Q: The target is an isomerase from Streptomyces.

Target sequence: MSDITTTVTQYLALWNETDADKRAAGIAELFAPDAPYIDPLAAVEGHEGFGAVVAGAQEQFKGLSFELHGTVDTHHNLARFQWGLVTAPGTEPVAIGFDVLVTGDDGRIKGVYGFLDKVPGA

Starting binder: MSRREELIEENYEMYVKRLQKKGFSEEEAKEFIDSFLEENGLEPEDILVLGFVIPQFLKEADEKLKRLNQ

A model of the two together, with the target as the first chain:
Amino acid sequence: MSDITTTVTQYLALWNETDADKRAAGIAELFAPDAPYIDPLAAVEGHEGFGAVVAGAQEQFKGLSFELHGTVDTHHNLARFQWGLVTAPGTEPVAIGFDVLVTGDDGRIKGVYGFLDKVPGA
Amino acid sequence: MSRREELIEENYEMYVKRLQKKGFSEEEAKEFIDSFLEENGLEPEDILVLGFVIPQFLKEADEKLKRLNQ
């Protein structure tokens, strides 16, 4: 049985998965069918919507990767965590975001709601 | 050259090519990118996260291109 911290780890790995078929399979395994994903740049629903957001991010941030920043704080079916956009594992992030991730009764992601904490320029 | 510096250059060249596909010359694209960064208070390394402001970047690029083609 996966706990919600494991789900967060798997979720972040999707952002770094460049193989489109593997990424699509992982999304289908991890997300509920109609789960919303919302951040400052996108508000989408469902597996294909989220997949497009990830693909777009990989195109916009060439060569960078996403990693957990700090720890995952959880209670019940709710997780909150920061992530970093990094040029190499463990280096200082060039951007930091904050997500709330919600799971359903079957352990699948029921929604992800994101904010940006550290961004360049203002 | 460090990995960070390599990525800065790679992303810069990616945006140059993206602007060239829109109709900018190489020099026009470089000037636009450099001016956009400066006018928005961004450092050269902030090219790495330009994607967070990509709608503004592309809108201003389209406006600039219209003026260049007049």

A: Every structure and outcome here is computed, and none comes from measurement.

Q: The first round is R3L. The binder's Arg3, in helix 1, only grazes target Gly63 and Thr87. What happens?

A: The mutation is predicted to destabilize the complex, so the starting design remains the incumbent. Leu3 brushes target Thr87 and Ala88, apparently giving up a charge without finding real packing.

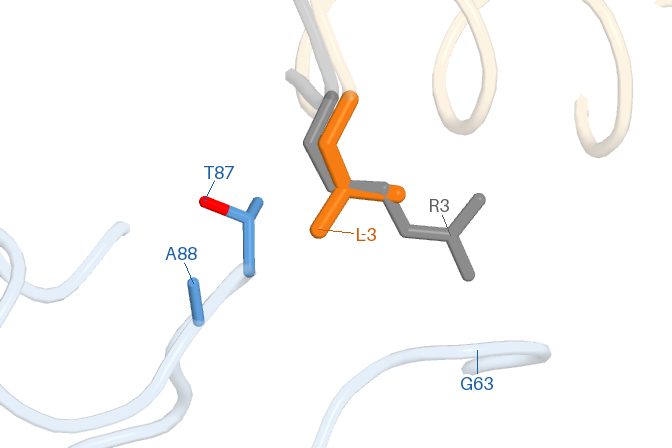
R3L near target Gly63, Thr87 and Ala88, with the old side chain gray, the new one orange and target residues blue. Each close-up shows one of several predicted models, with close polar atoms joined by dashes; the text follows the consensus of the predictions, so the two can differ.

Q: What about P44K with F52L, in helix 3? Pro44 has no steady target contact, while Phe52 packs against target Phe61, Leu85, Ala95 and Leu116.

A: The pair underperforms in silico. Lys44 makes no lasting contact either. Leu52 keeps target Phe61 and Leu116 and reaches Val119, but loses Leu85 and Ala95. It may underfill this hydrophobic pocket, though either mutation could be responsible.

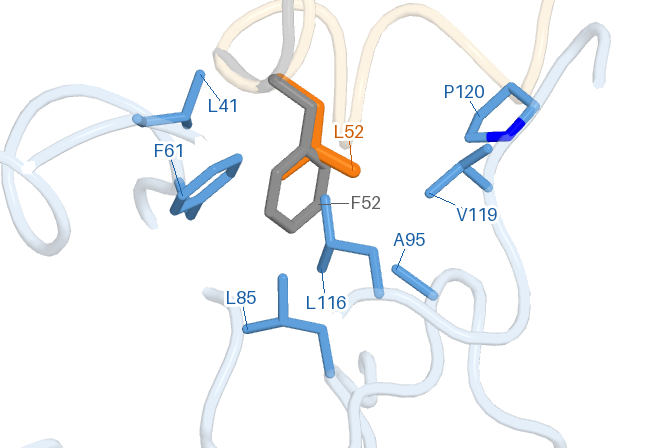
F52L among target Phe61, Leu85, Ala95, Leu116 and Val119.

Q: And M14K, where Met14 in helix 1 lightly touches target Glu59 and Gln60?

A: This is a poorer predicted binder. Lys14 is just as peripheral, but binder Asn11 and Tyr15 lose their hydrogen bonds to the backbone of target Lys62 and Gln60, respectively. The cost probably comes from disturbing those neighbors.

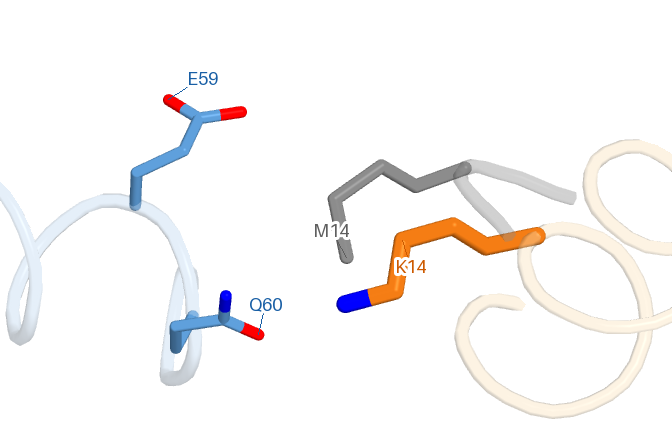
M14K beside target Glu59 and Gln60.

Q: How does R3E fare with F52H, changing the arginine that skims target Thr87 and the ring nestled against target Phe61?

A: The design is far less likely to bind, by the model, and cannot be placed reliably on the target. Polar histidine may suit the greasy pocket badly, although the charge reversal could contribute.

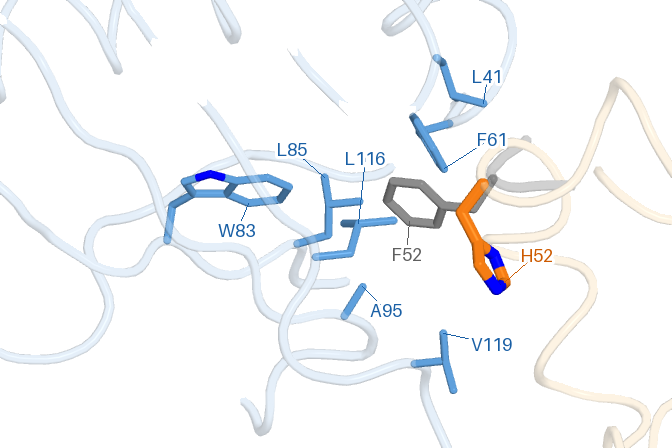
F52H with target Phe61, Trp83, Leu85 and Leu116.

Q: Next come N11Q and V49M. Asn11 lies against target Lys62 and hydrogen-bonds to its backbone; Val49 rests on target Val94 and Pro120.

A: Together they are predicted to be damaging. Gln11 bonds to the backbone of target Gln60 and Lys62, but binder Tyr15 loses its bond, and Met49 retains only Val94. The longer side chains may fit less neatly, though their effects cannot be separated.

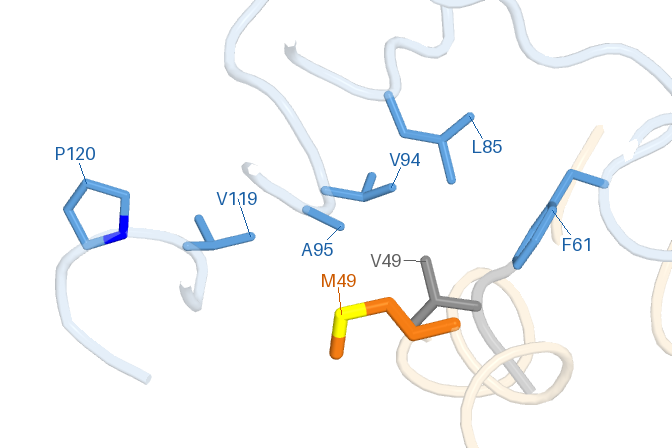
V49M near target Val94 and Pro120.

Q: What of L7I with F52V? Leu7 sits on target Gly63 and Thr87, and Phe52 occupies the hydrophobic pocket.

A: This combination underperforms in silico. Ile7 keeps the same partners, while Val52 holds only target Phe61 and Leu116, and binder Asn11 stops packing against target Lys62. An underfilled pocket is a plausible cause.

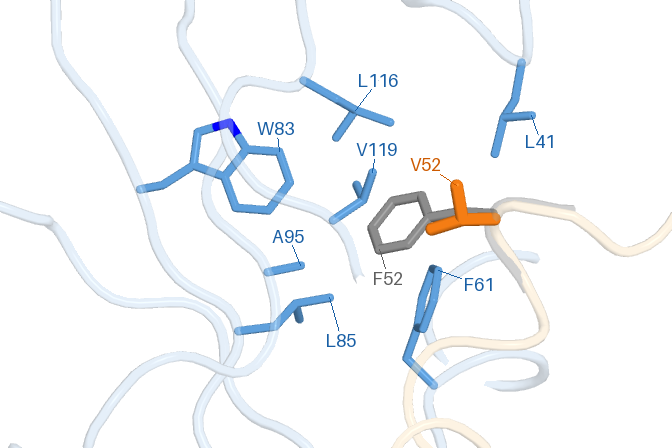
F52V among target Phe61, Leu85, Ala95 and Leu116.

Q: Suppose F52I alone replaces the ring that touches target Phe61, Leu85, Ala95 and Leu116?

A: The result is a poorer predicted binder. Ile52 contacts just target Phe61 and Val119, and a new contact between binder Val49 and Phe61 does not compensate. This isolated mutation suggests that hydrophobicity is insufficient without the ring's reach and shape.

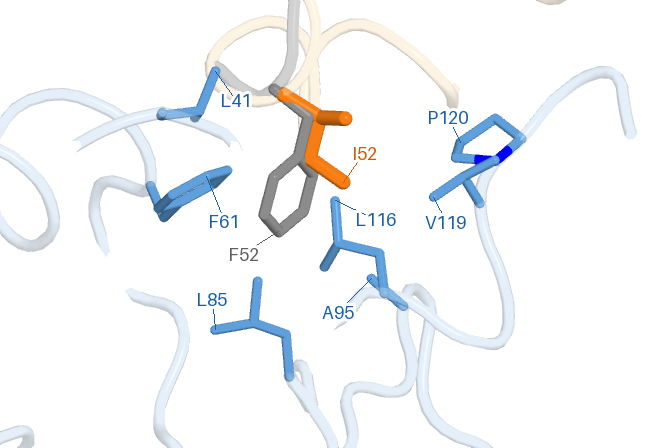
F52I with target Phe61, Leu85, Ala95, Leu116 and Val119.

Q: How about N11Y with F52L, replacing the asparagine bonded to target Lys62 and the pocket's phenylalanine?

A: The pair is predicted to be tolerated, roughly matching the incumbent, which stays. Tyr11 packs against target Phe61 and Lys62 and bonds to their backbone, while Leu52 touches Phe61 and Leu116. Among other shifts, binder Arg3 gains a bond to target Gly63, and binder Leu48 leaves target Leu64. The gains may offset the smaller pocket residue.

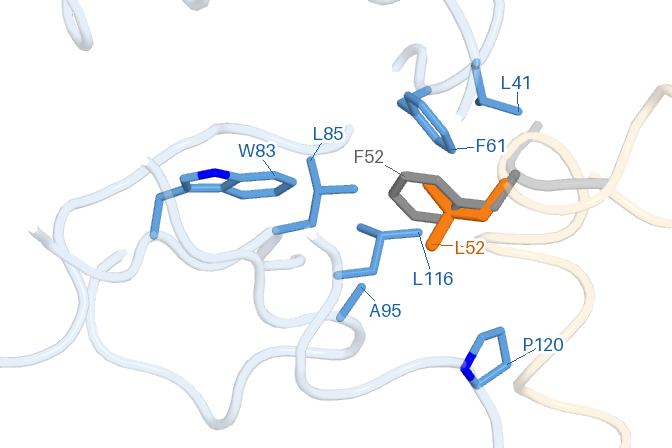
F52L amid target Phe61, Leu85, Ala95 and Leu116.

Q: Now Y15K and R18D, in helix 1. Tyr15 hydrogen-bonds to the backbone of target Gln60, and Arg18 to its side chain.

A: These mutations are predicted to destabilize the complex. Neither new residue holds a steady contact, and binder Asn11 loses its packing on target Lys62. Releasing Gln60 probably matters, and aspartate may also be unwelcome near target Glu59.

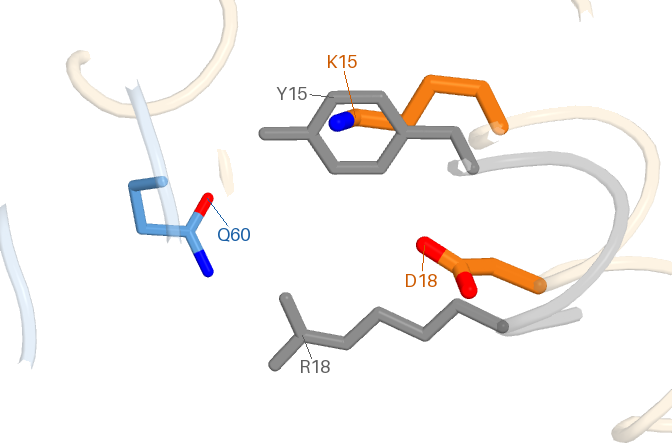
Y15K and R18D beside target Gln60.

Q: What does R3E do with M14R? Arg3 only skims target Gly63 and Thr87, as Met14 does Glu59 and Gln60.

A: By the model, this design is less likely to bind. Glu3 remains marginal. Arg14 bonds to the backbone of target Glu59 and Gln60 and leans on Lys62, but binder Tyr15 loses its bond and Asn11 its packing. As with lysine, a positive residue here may displace its neighbors, though R3E could share the cost.

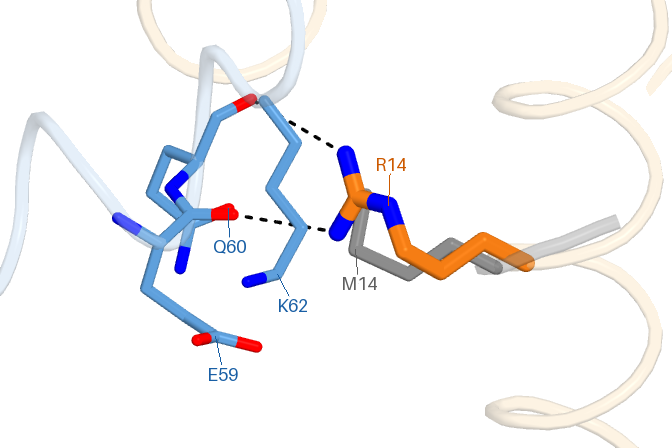
M14R near target Glu59, Gln60 and Lys62.

Q: And E10D with Y15R? Glu10 has no steady partner on the target, and Tyr15 bonds to the backbone of target Gln60.

A: The pair outperforms in silico and becomes the incumbent. Asp10 has no steady partner either, but Arg15 bonds to both backbone and side chain of Gln60. Binder Arg18 gains a salt bridge and backbone bond with target Glu59, and Phe52 adds target Val119, although Asn11 loses its packing. Arginine's branched, donor-rich tip may build a network that lysine cannot, but neither mutation is tested alone.

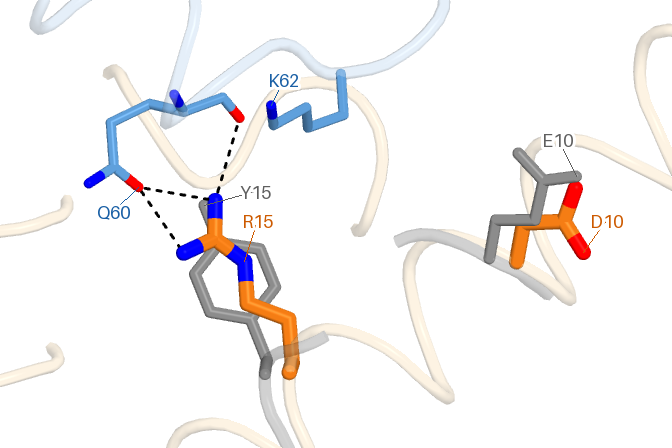
Y15R and E10D with target Gln60 and Lys62.

Q: On that background, what about R4W? Arg4, in helix 1, grazes target Thr87, Glu92 and Val94.

A: It is predicted to be severely damaging, even though Trp4 packs against Thr87 and Val94. The contacts do not explain this; losing a positive charge near Glu92 is one possibility.

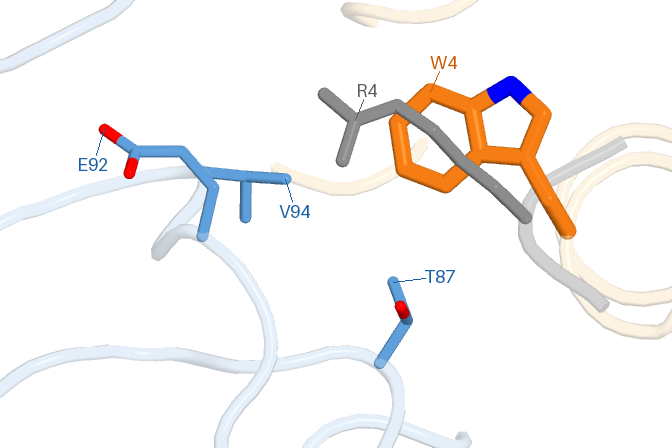
R4W beside target Thr87, Glu92 and Val94.

Q: What follows from G51L, where Gly51 in helix 3 just brushes target Leu41, Gln60 and Phe61?

A: The design is a much poorer predicted binder, with no dependable placement. Glycine probably lets the helix approach closely, leaving no room for leucine.

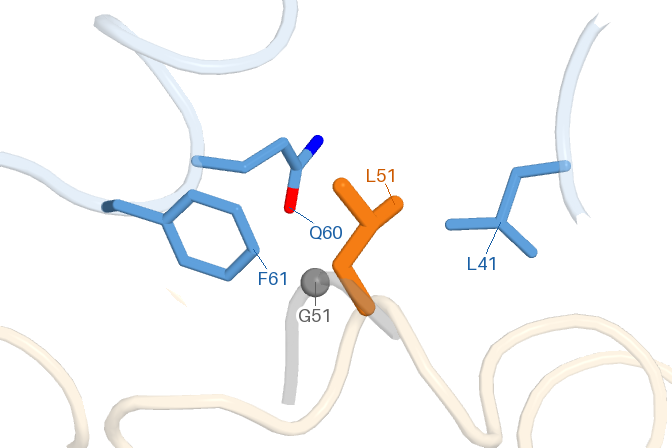
G51L with target Leu41, Gln60 and Phe61.

Q: And V49T, at the valine resting on target Val94 and Pro120?

A: That is predicted to be advantageous and is carried forward. Thr49 keeps both partners, so the contacts leave the gain unexplained. Threonine preserves valine's branched shape, and its hydroxyl may suit a partly exposed position.

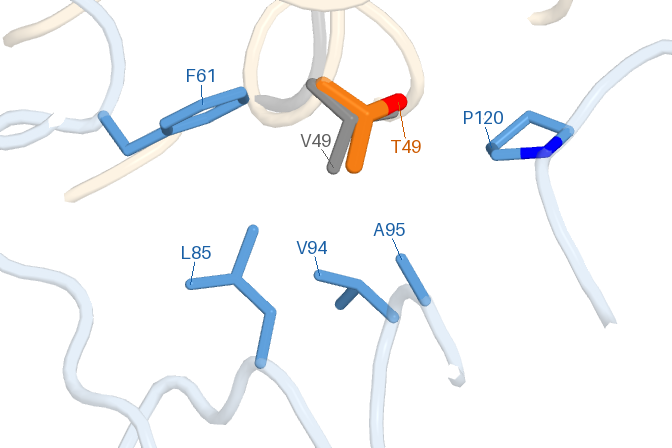
V49T near target Val94 and Pro120.

Q: How does L48S turn out? Leu48, in helix 3, packs against target Leu64.

A: It is predicted to destabilize the complex greatly, and no trustworthy binding arrangement emerges. Small, polar serine presumably leaves a hydrophobic gap.

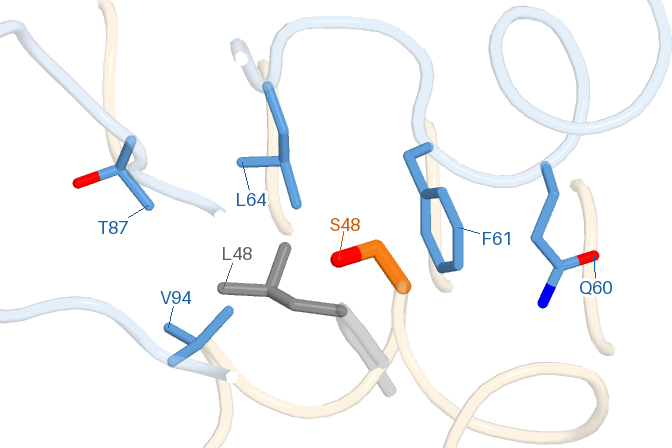
L48S with target Phe61, Leu64 and Val94.

Q: What if L48Y replaces that same leucine against target Leu64?

A: It underperforms badly in silico, again without a reliable placement. Tyrosine may be too bulky or polar. With serine, it suggests a need for a medium-sized nonpolar side chain.

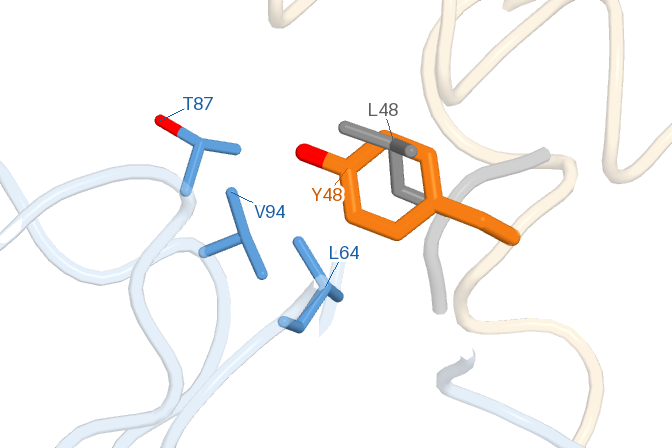
L48Y near target Leu64, Thr87 and Val94.

Q: What about V53Y? Val53, in helix 3, makes no steady contact with the target.

A: The mutation is predicted to stabilize the complex and joins the incumbent. Tyr53 hydrogen-bonds to the backbone of target Pro120 and Ala122. Its length probably carries a hydroxyl to a loop that valine cannot reach.

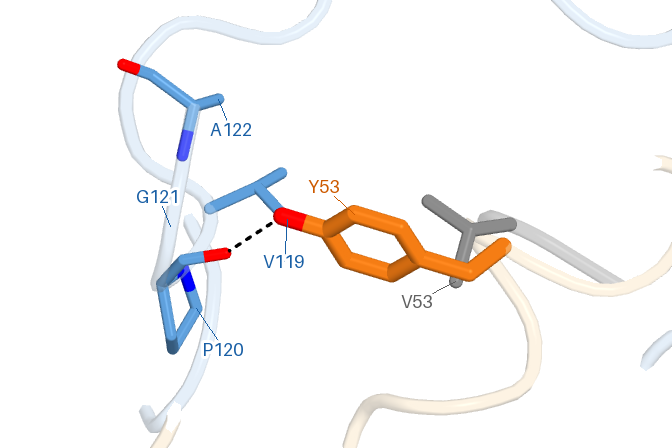
V53Y beside target Val119, Pro120, Gly121 and Ala122.

Q: Which design is best overall?

A: The one carrying E10D, Y15R, V49T and V53Y, a far better predicted binder than the start.

Final sequence: MSRREELIEDNYEMRVKRLQKKGFSEEEAKEFIDSFLEENGLEPEDILTLGFYIPQFLKEADEKLKRLNQ

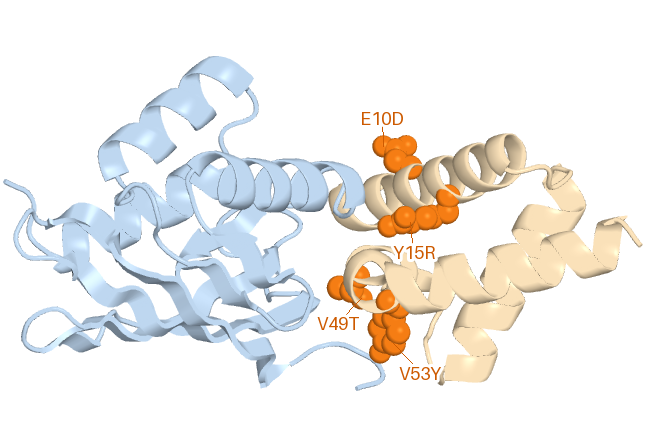
The final complex, with the target pale blue, the binder pale orange and side chains that differ from the start as orange spheres.

Q: What does this target want from a binder?

A: On helix 3, the predictions favor Phe52 in the pocket formed by target Phe61, Leu85, Ala95, Leu116 and Val119, with Leu48 against target Leu64 and a tiny Gly51 alongside. They prefer compact Thr49 on target Val94 and Pro120, and Tyr53 bonding to the target's terminal loop. Binder Leu42 and Asp46 also rest on Pro120, and Ile54 on target Gln60, though these go untested.

On helix 1, they favor hydrogen-bond donors: Arg15 for target Gln60, Arg18 for Glu59, Asn11 for Lys62, and Arg3 for Gly63 and Thr87. Leu7 and Met14 supply nonpolar packing.

They generally disfavor smaller or polar residues at binder position 52, serine or tyrosine at 48, bulk at 51, tryptophan at 4 and positive charge at 14. A new contact alone does not ensure a better prediction, especially when it costs an existing hydrogen bond.